Nanobody design against a bacterial HIT domain-containing protein

Target, a HIT domain-containing protein: MAFDYDSENIFAKILRGEIPNDTVLETEHSLAFRDIRPQAPVHVLVIPKGAYISYDHFAQEASEAEIVDYVRAIGEVCRMEGVEGDGFRMISNAGEHGVQEVPHLHVHILGGRPLGRMLQQA

Starting nanobody (VHH): EVQLVESGGGLVQPGGSLRLSCAASGFIFNNYAMSWVRQAPGKGLEWVATITPYGVETDYVDSVQGRFTISRDNAKKSLYLQMNSLRAEDTAVYYCARTFAGLRHEYIDYAKRGQGTLVTVSS

Here is the predicted structure of the unmutated complex.
Amino acid sequence: MAFDYDSENIFAKILRGEIPNDTVLETEHSLAFRDIRPQAPVHVLVIPKGAYISYDHFAQEASEAEIVDYVRAIGEVCRMEGVEGDGFRMISNAGEHGVQEVPHLHVHILGGRPLGRMLQQA
Amino acid sequence: EVQLVESGGGLVQPGGSLRLSCAASGFIFNNYAMSWVRQAPGKGLEWVATITPYGVETDYVDSVQGRFTISRDNAKKSLYLQMNSLRAEDTAVYYCARTFAGLRHEYIDYAKRGQGTLVTVSS
């Protein structure tokens, strides 16, 4: 199925410079910035600069250079934020069941405190 | 073009209930969180409630928590606000608007809100 990227989403606006962000790291193909409503002492979002909706879209269509850059950027953010020792969680949400709220691929890096269990009980 | 049309306002006694509706067109509705905002006579815009694109999470201003319920029907491209236990201070013009960042009401698109629907709570 074709992916239909919506360029009016807020991460697209951030990449175009239309909305400010608190940049943590910028690479050739990736941007990392702080979440404005952090859920942990470390809460950084890592996005590709390319127009990819979700991880499955990225995995299917991104170049090898973009994929390597994105994976390395996530690792670098974890080092910069000091969460490698005590640990962190990385989460990427896709679609309705994943509760994806912005249709541009992003990974949440959460850390700096104990994060609790992965999912709430129903 | 983005179009949002609010309806369901009216005159109601304190303690009464109303249900507001917002019909959306001109954008991919389920790509966006949606918010209700209100403007009391002579006041600025106040955020009331936000619902995520798939309806999994909601958030409310403290003054309406427990009394108002935001909901959406993505198949009908519609947003709703059920208002119970209405008070005089709820009197306002109510608008719906897109919210660009989930529950982050700091990113409400106030410029492209609808024309609004008036709610008057009076004896």

The site combined nonpolar and charged target residues. Helical Ile10 and loop residues Ile36, Val99 and Pro103 offered packing surface, among acidic Asp6, Glu8, Asp35, Glu96 and Glu101 and basic Lys13 and Arg37. The binder began with CDR1 at target Asp6 and Pro103, CDR2 along the stretch from Gly95 to Glu101, and CDR3 across Ile10, Lys13 and the loop from Asp35 to Arg37. Numbering is sequential along each chain and follows no antibody scheme. All structures and binding outcomes here were computed, not measured. The starting design served as the initial running best.

Trial 1 changed binder Arg98 to His in CDR3, where the arginine had only grazed target Glu8. Predicted affinity was lower. The variant could not be placed reliably on the target, but losing a positive charge near Glu8 may have mattered more than the faint contact suggested.

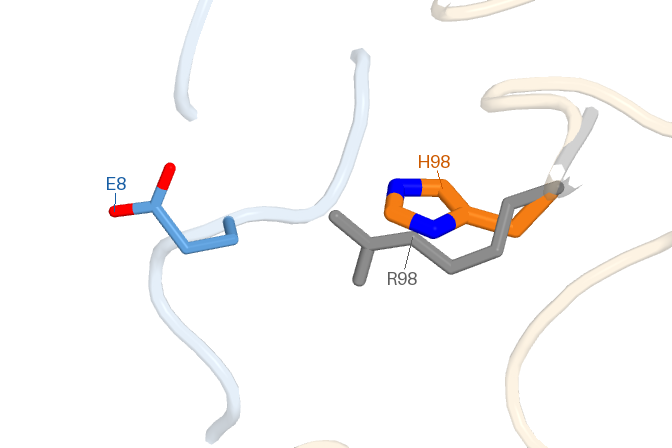
Binder Arg98 to His near target Glu8, with the old side chain in gray, the new one in orange and target residues in blue. In every panel, a dashed line is a polar contact in that particular model; the description keeps to bonds found in a majority of the models.

Trial 2 changed binder Glu106 to Leu, replacing a CDR3 residue that formed a salt bridge with target Arg37. Predicted affinity was essentially unchanged, and the edit was not kept. Leucine found no consistent partner, so the bridge appeared dispensable.

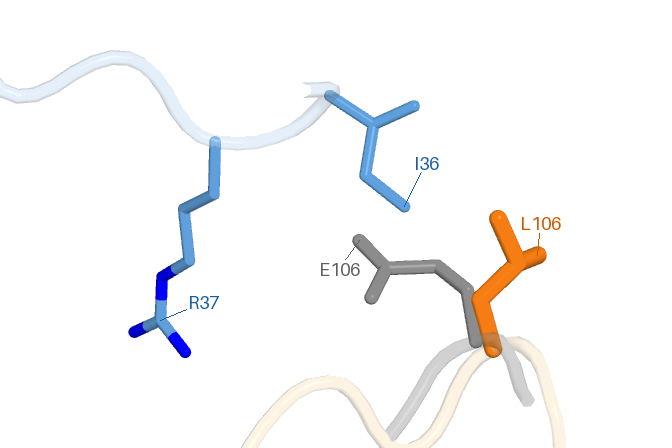
Binder Glu106 to Leu, with target Ile36 and Arg37.

In trial 3, the edit was binder Tyr54 to Gln in CDR2. The tyrosine had rested against target Gly95 and Glu96. The calculation strongly disfavored the change. No dependable binding arrangement emerged, possibly because glutamine lacks a broad ring to lay against the exposed backbone of a glycine.

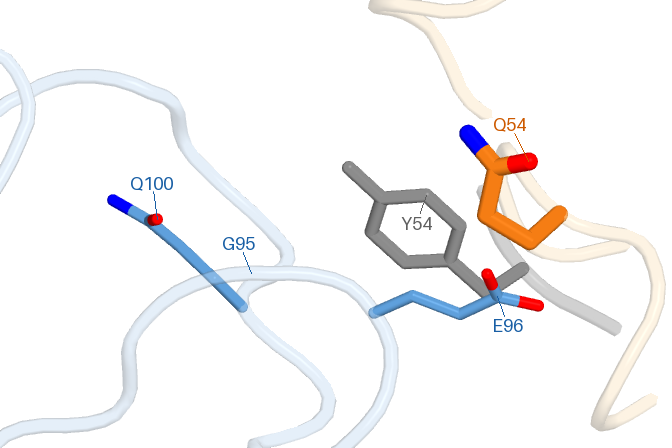
Binder Tyr54 to Gln, with target Gly95, Glu96 and Gln100.

Trial 4 changed binder Arg104 to Gly in CDR3. The arginine had made a salt bridge with target Asp35 and lain against Ile36 and Arg37. The variant was predicted to bind about as tightly, and the running best stayed. Glycine only brushed Ile36 and Arg37, and binder Ala101 lost its packing against target Ile10. However, binder Leu103 now reached target Phe11, Leu45 and His108, which may have offset the losses.

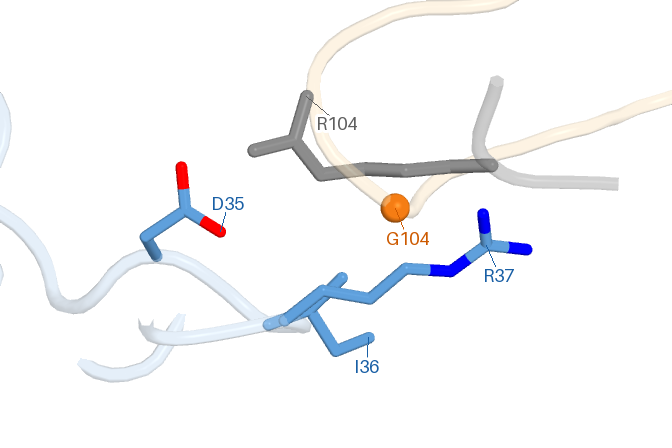
Binder Arg104 to Gly, with target Asp35, Ile36 and Arg37.

Trial 5 changed binder Thr52 to Lys, at a CDR2 position packed against target Glu101. Predicted affinity was much lower, and the binder's placement became uncertain. Although lysine complements glutamate in charge, it may have been too long for the space threonine occupied.

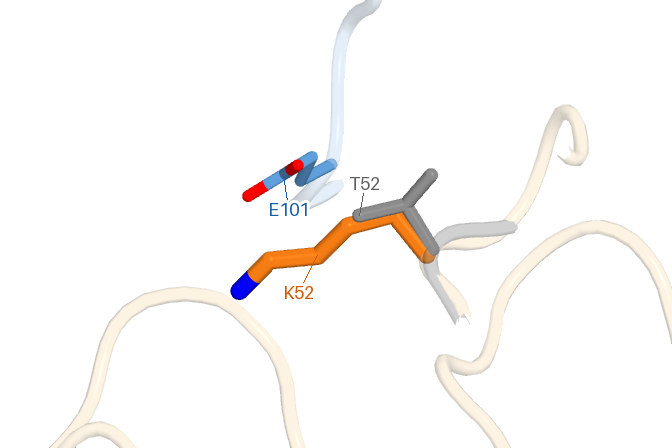
Binder Thr52 to Lys, overlaid on the earlier design's pose, with target Glu101.

Trial 6 changed binder Tyr54 to Arg, replacing the ring beside target Gly95 and Glu96. This variant was predicted to bind far more weakly. It gave no trustworthy complex, and any attraction to Glu96 apparently could not replace the tyrosine's packing.

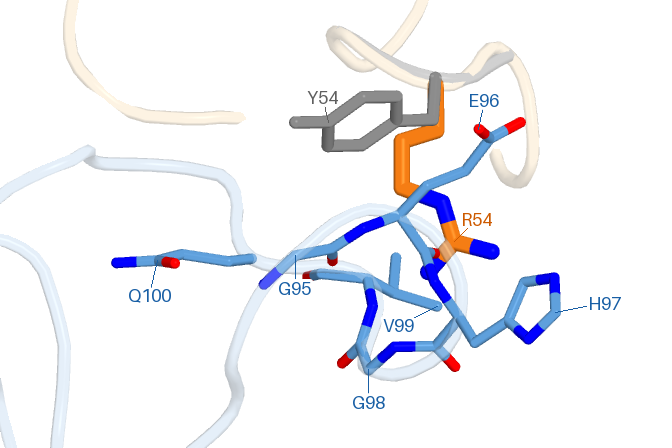
Binder Tyr54 to Arg, overlaid on the earlier design's pose, with target Gly95 through Gln100.

Trial 7 changed binder Tyr54 to Ile at the same contact with target Gly95 and Glu96. The edit was heavily disfavored by the calculation. Its contacts could not be established, but the result suggested that nonpolar character alone was insufficient here.

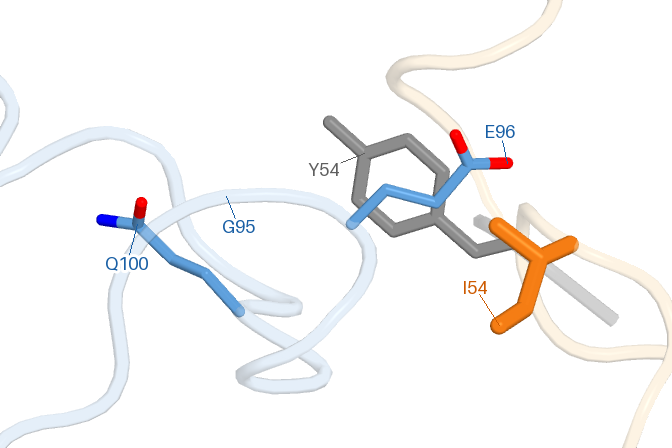
Binder Tyr54 to Ile, with target Gly95, Glu96 and Gln100.

In trial 8, binder Tyr54 to Lys put a flexible, positive side chain where the ring had met target Gly95 and Glu96. Predicted affinity was far lower, with no well-defined pose. Polar, branched and charged replacements had all fared poorly, consistent with a need for tyrosine's flat aromatic shape.

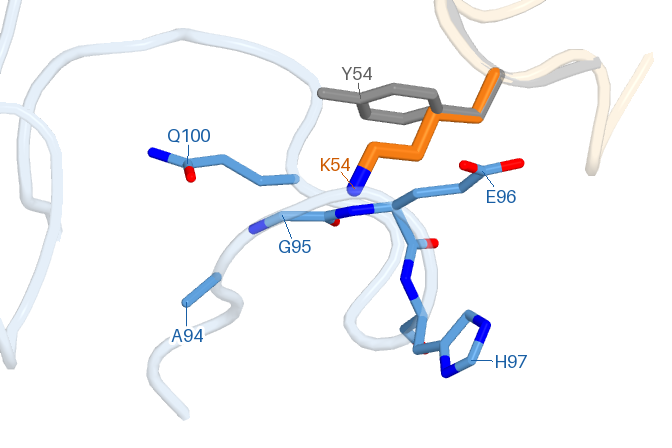
Binder Tyr54 to Lys, overlaid on the earlier design's pose, with target Ala94 through His97 and Gln100.

Trial 9 changed binder Glu106 to Tyr, removing the salt bridge to target Arg37. The design was predicted to bind more weakly and could not be positioned with confidence. Since leucine had been tolerated, the bulky ring was a likelier cause than the missing charge.

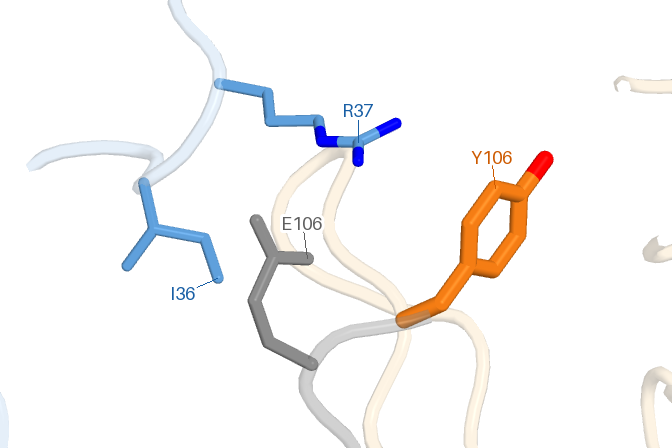
Binder Glu106 to Tyr, overlaid on the earlier design's pose, with target Ile36 and Arg37.

Trial 10 changed binder Ala101 to Lys in CDR3, where the alanine had sat against target Ile10. The calculation disfavored it and left the bound geometry unresolved. A long, charged side chain probably suited this close nonpolar contact poorly.

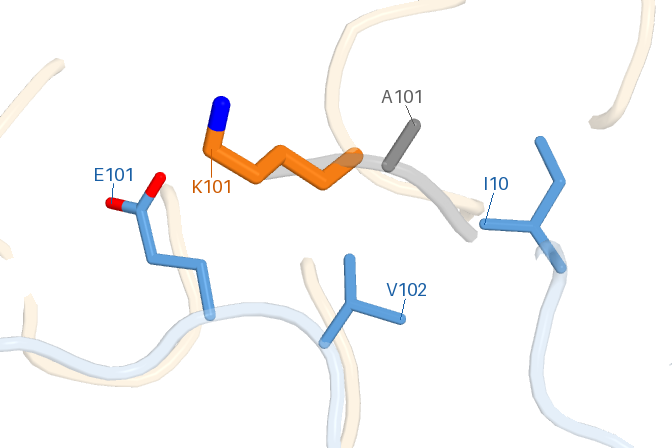
Binder Ala101 to Lys, with target Ile10, Glu101 and Val102.

Trial 11 changed binder Tyr107 to Asn, shrinking a CDR3 side chain that covered target Ile10 and Ile36. Predicted affinity held roughly level, and the edit was set aside. Asparagine kept only a glancing contact with Ile10, suggesting that this tyrosine's packing had contributed little.

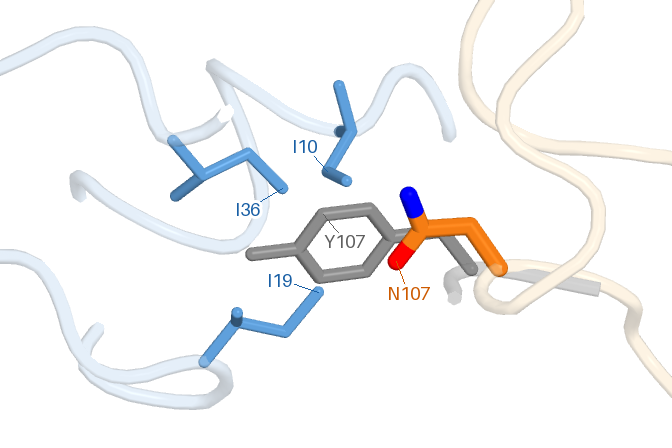
Binder Tyr107 to Asn, with target Ile10, Ile19 and Ile36.

In trial 12, the edit was binder Asn31 to Glu in CDR1. The asparagine had hydrogen-bonded to target Asp6 and leaned on Pro103. Much weaker binding was predicted, without a reliable pose. Glutamate lacks asparagine's side-chain hydrogen-bond donor and would probably have repelled Asp6.

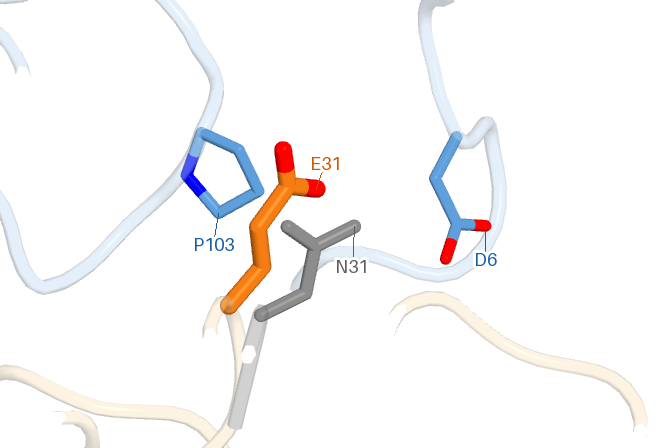
Binder Asn31 to Glu, with target Asp6 and Pro103.

Trial 13, still on the starting design, changed binder Gly102 to Trp in CDR3. The glycine had scarcely reached target Glu101. Predicted affinity was higher, and the variant became the running best. Tryptophan hydrogen-bonded to target Glu101 and packed against it and Val102, while binder Leu103 gained contact with target Arg37. Binder Glu57 no longer sat close to the like charge of target Glu101. These gains plausibly outweighed the loss of binder Tyr54's contact with target Gly95 and binder Arg104's bridge to target Asp35.

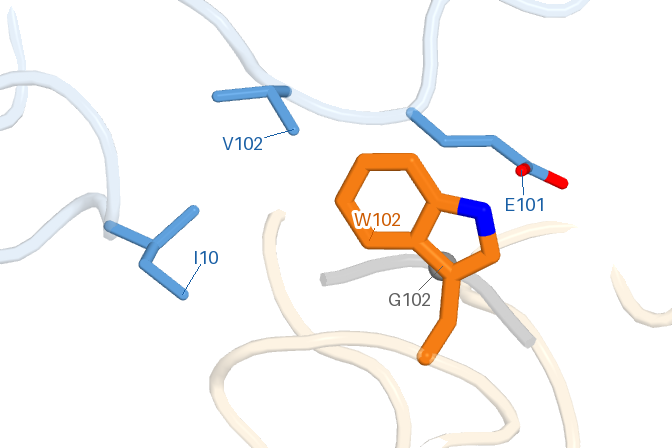
Binder Gly102 to Trp, with target Ile10, Glu101 and Val102.

Trial 14 changed binder Ala101 to Pro. In the running best, this alanine only skimmed target Ile10 and Ile36. The edit was favored by the calculation and carried forward. Proline nestled against target Glu101 and Val102, binder Trp102 reached target Ile14 and Phe33, and binder Tyr54 regained target Gly95. Packing was lost between binder Leu103 and target Arg37, and between binder Tyr107 and target Ile10. Unlike lysine, the compact proline may have shaped the loop so that tryptophan pointed toward nonpolar residues.

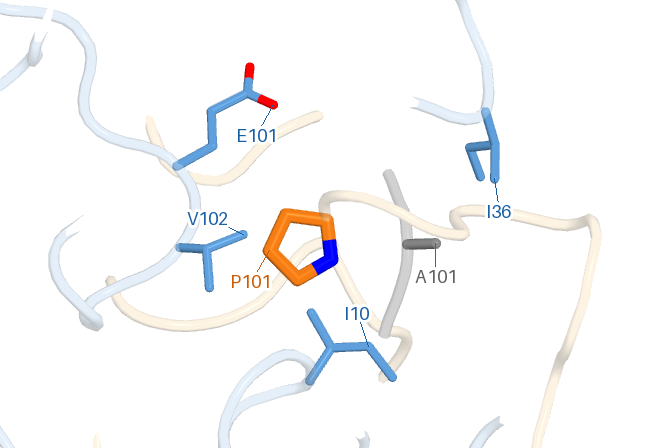
Binder Ala101 to Pro, with target Ile10, Ile36, Glu101 and Val102.

Trial 15 changed binder Phe100 to Asp in CDR3, where the ring had lain across target Ile10 and Lys13. The variant was predicted to bind more tightly and became the running best. Aspartate retained only the Ile10 contact, so its contacts did not explain the gain. A smaller side chain may have let the loop settle better.

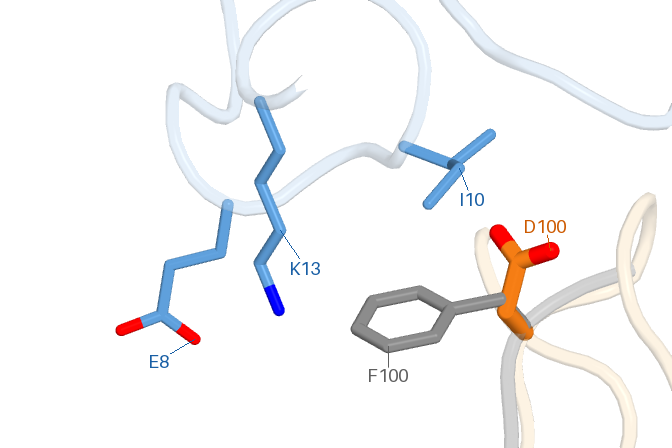
Binder Phe100 to Asp, with target Glu8, Ile10 and Lys13.

The best design overall combined Gly102 to Trp, Ala101 to Pro and Phe100 to Asp. Its predicted affinity was much higher than that of the start, and its interface was modelled with confidence.

Final nanobody: EVQLVESGGGLVQPGGSLRLSCAASGFIFNNYAMSWVRQAPGKGLEWVATITPYGVETDYVDSVQGRFTISRDNAKKSLYLQMNSLRAEDTAVYYCARTDPWLRHEYIDYAKRGQGTLVTVSS

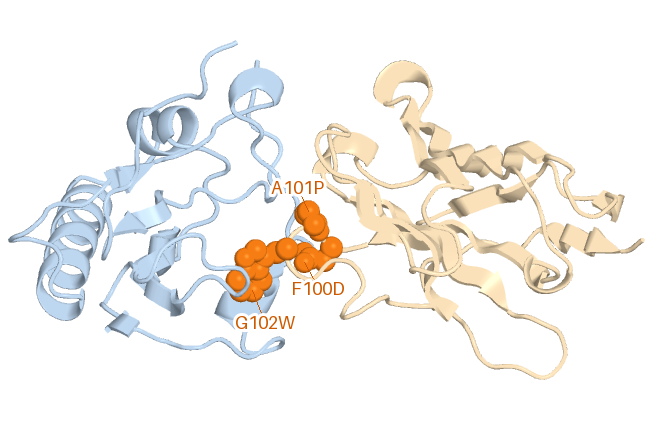
The whole final complex, with the target in pale blue, the binder in pale orange and the side chains that differ from the start as orange spheres.

The predictions favored a binder with a large aromatic side chain at CDR3 position 102, preceded by a small aspartate and a rigid proline. In the final model, binder Trp102 packed among target Ile10, Phe11, Ile14, Phe33, Asp35, Ile36 and Leu45 and made a backbone hydrogen bond to Arg37. Binder Asp100 and Leu103 met target Ile10, and binder Pro101 met target Glu101. Around this mostly nonpolar core, binder Arg98 formed a salt bridge with target Glu8, and binder Arg104 formed one with target Glu101 despite lying near target Arg37.

Elsewhere, the predictions favored keeping the binder's aromatic Tyr54 against target Gly95 and Glu96, its small Thr52 beside target Glu101, and its neutral Asn31 hydrogen-bonded to target Asp6, as binder Tyr32 also was. Binder positions 104, 106 and 107 each tolerated losing contacts in the starting design. The binder edits to avoid, according to the calculation, were nonaromatic residues at 54, lysine at 52 or 101, glutamate at 31, histidine at 98 and tyrosine at 106.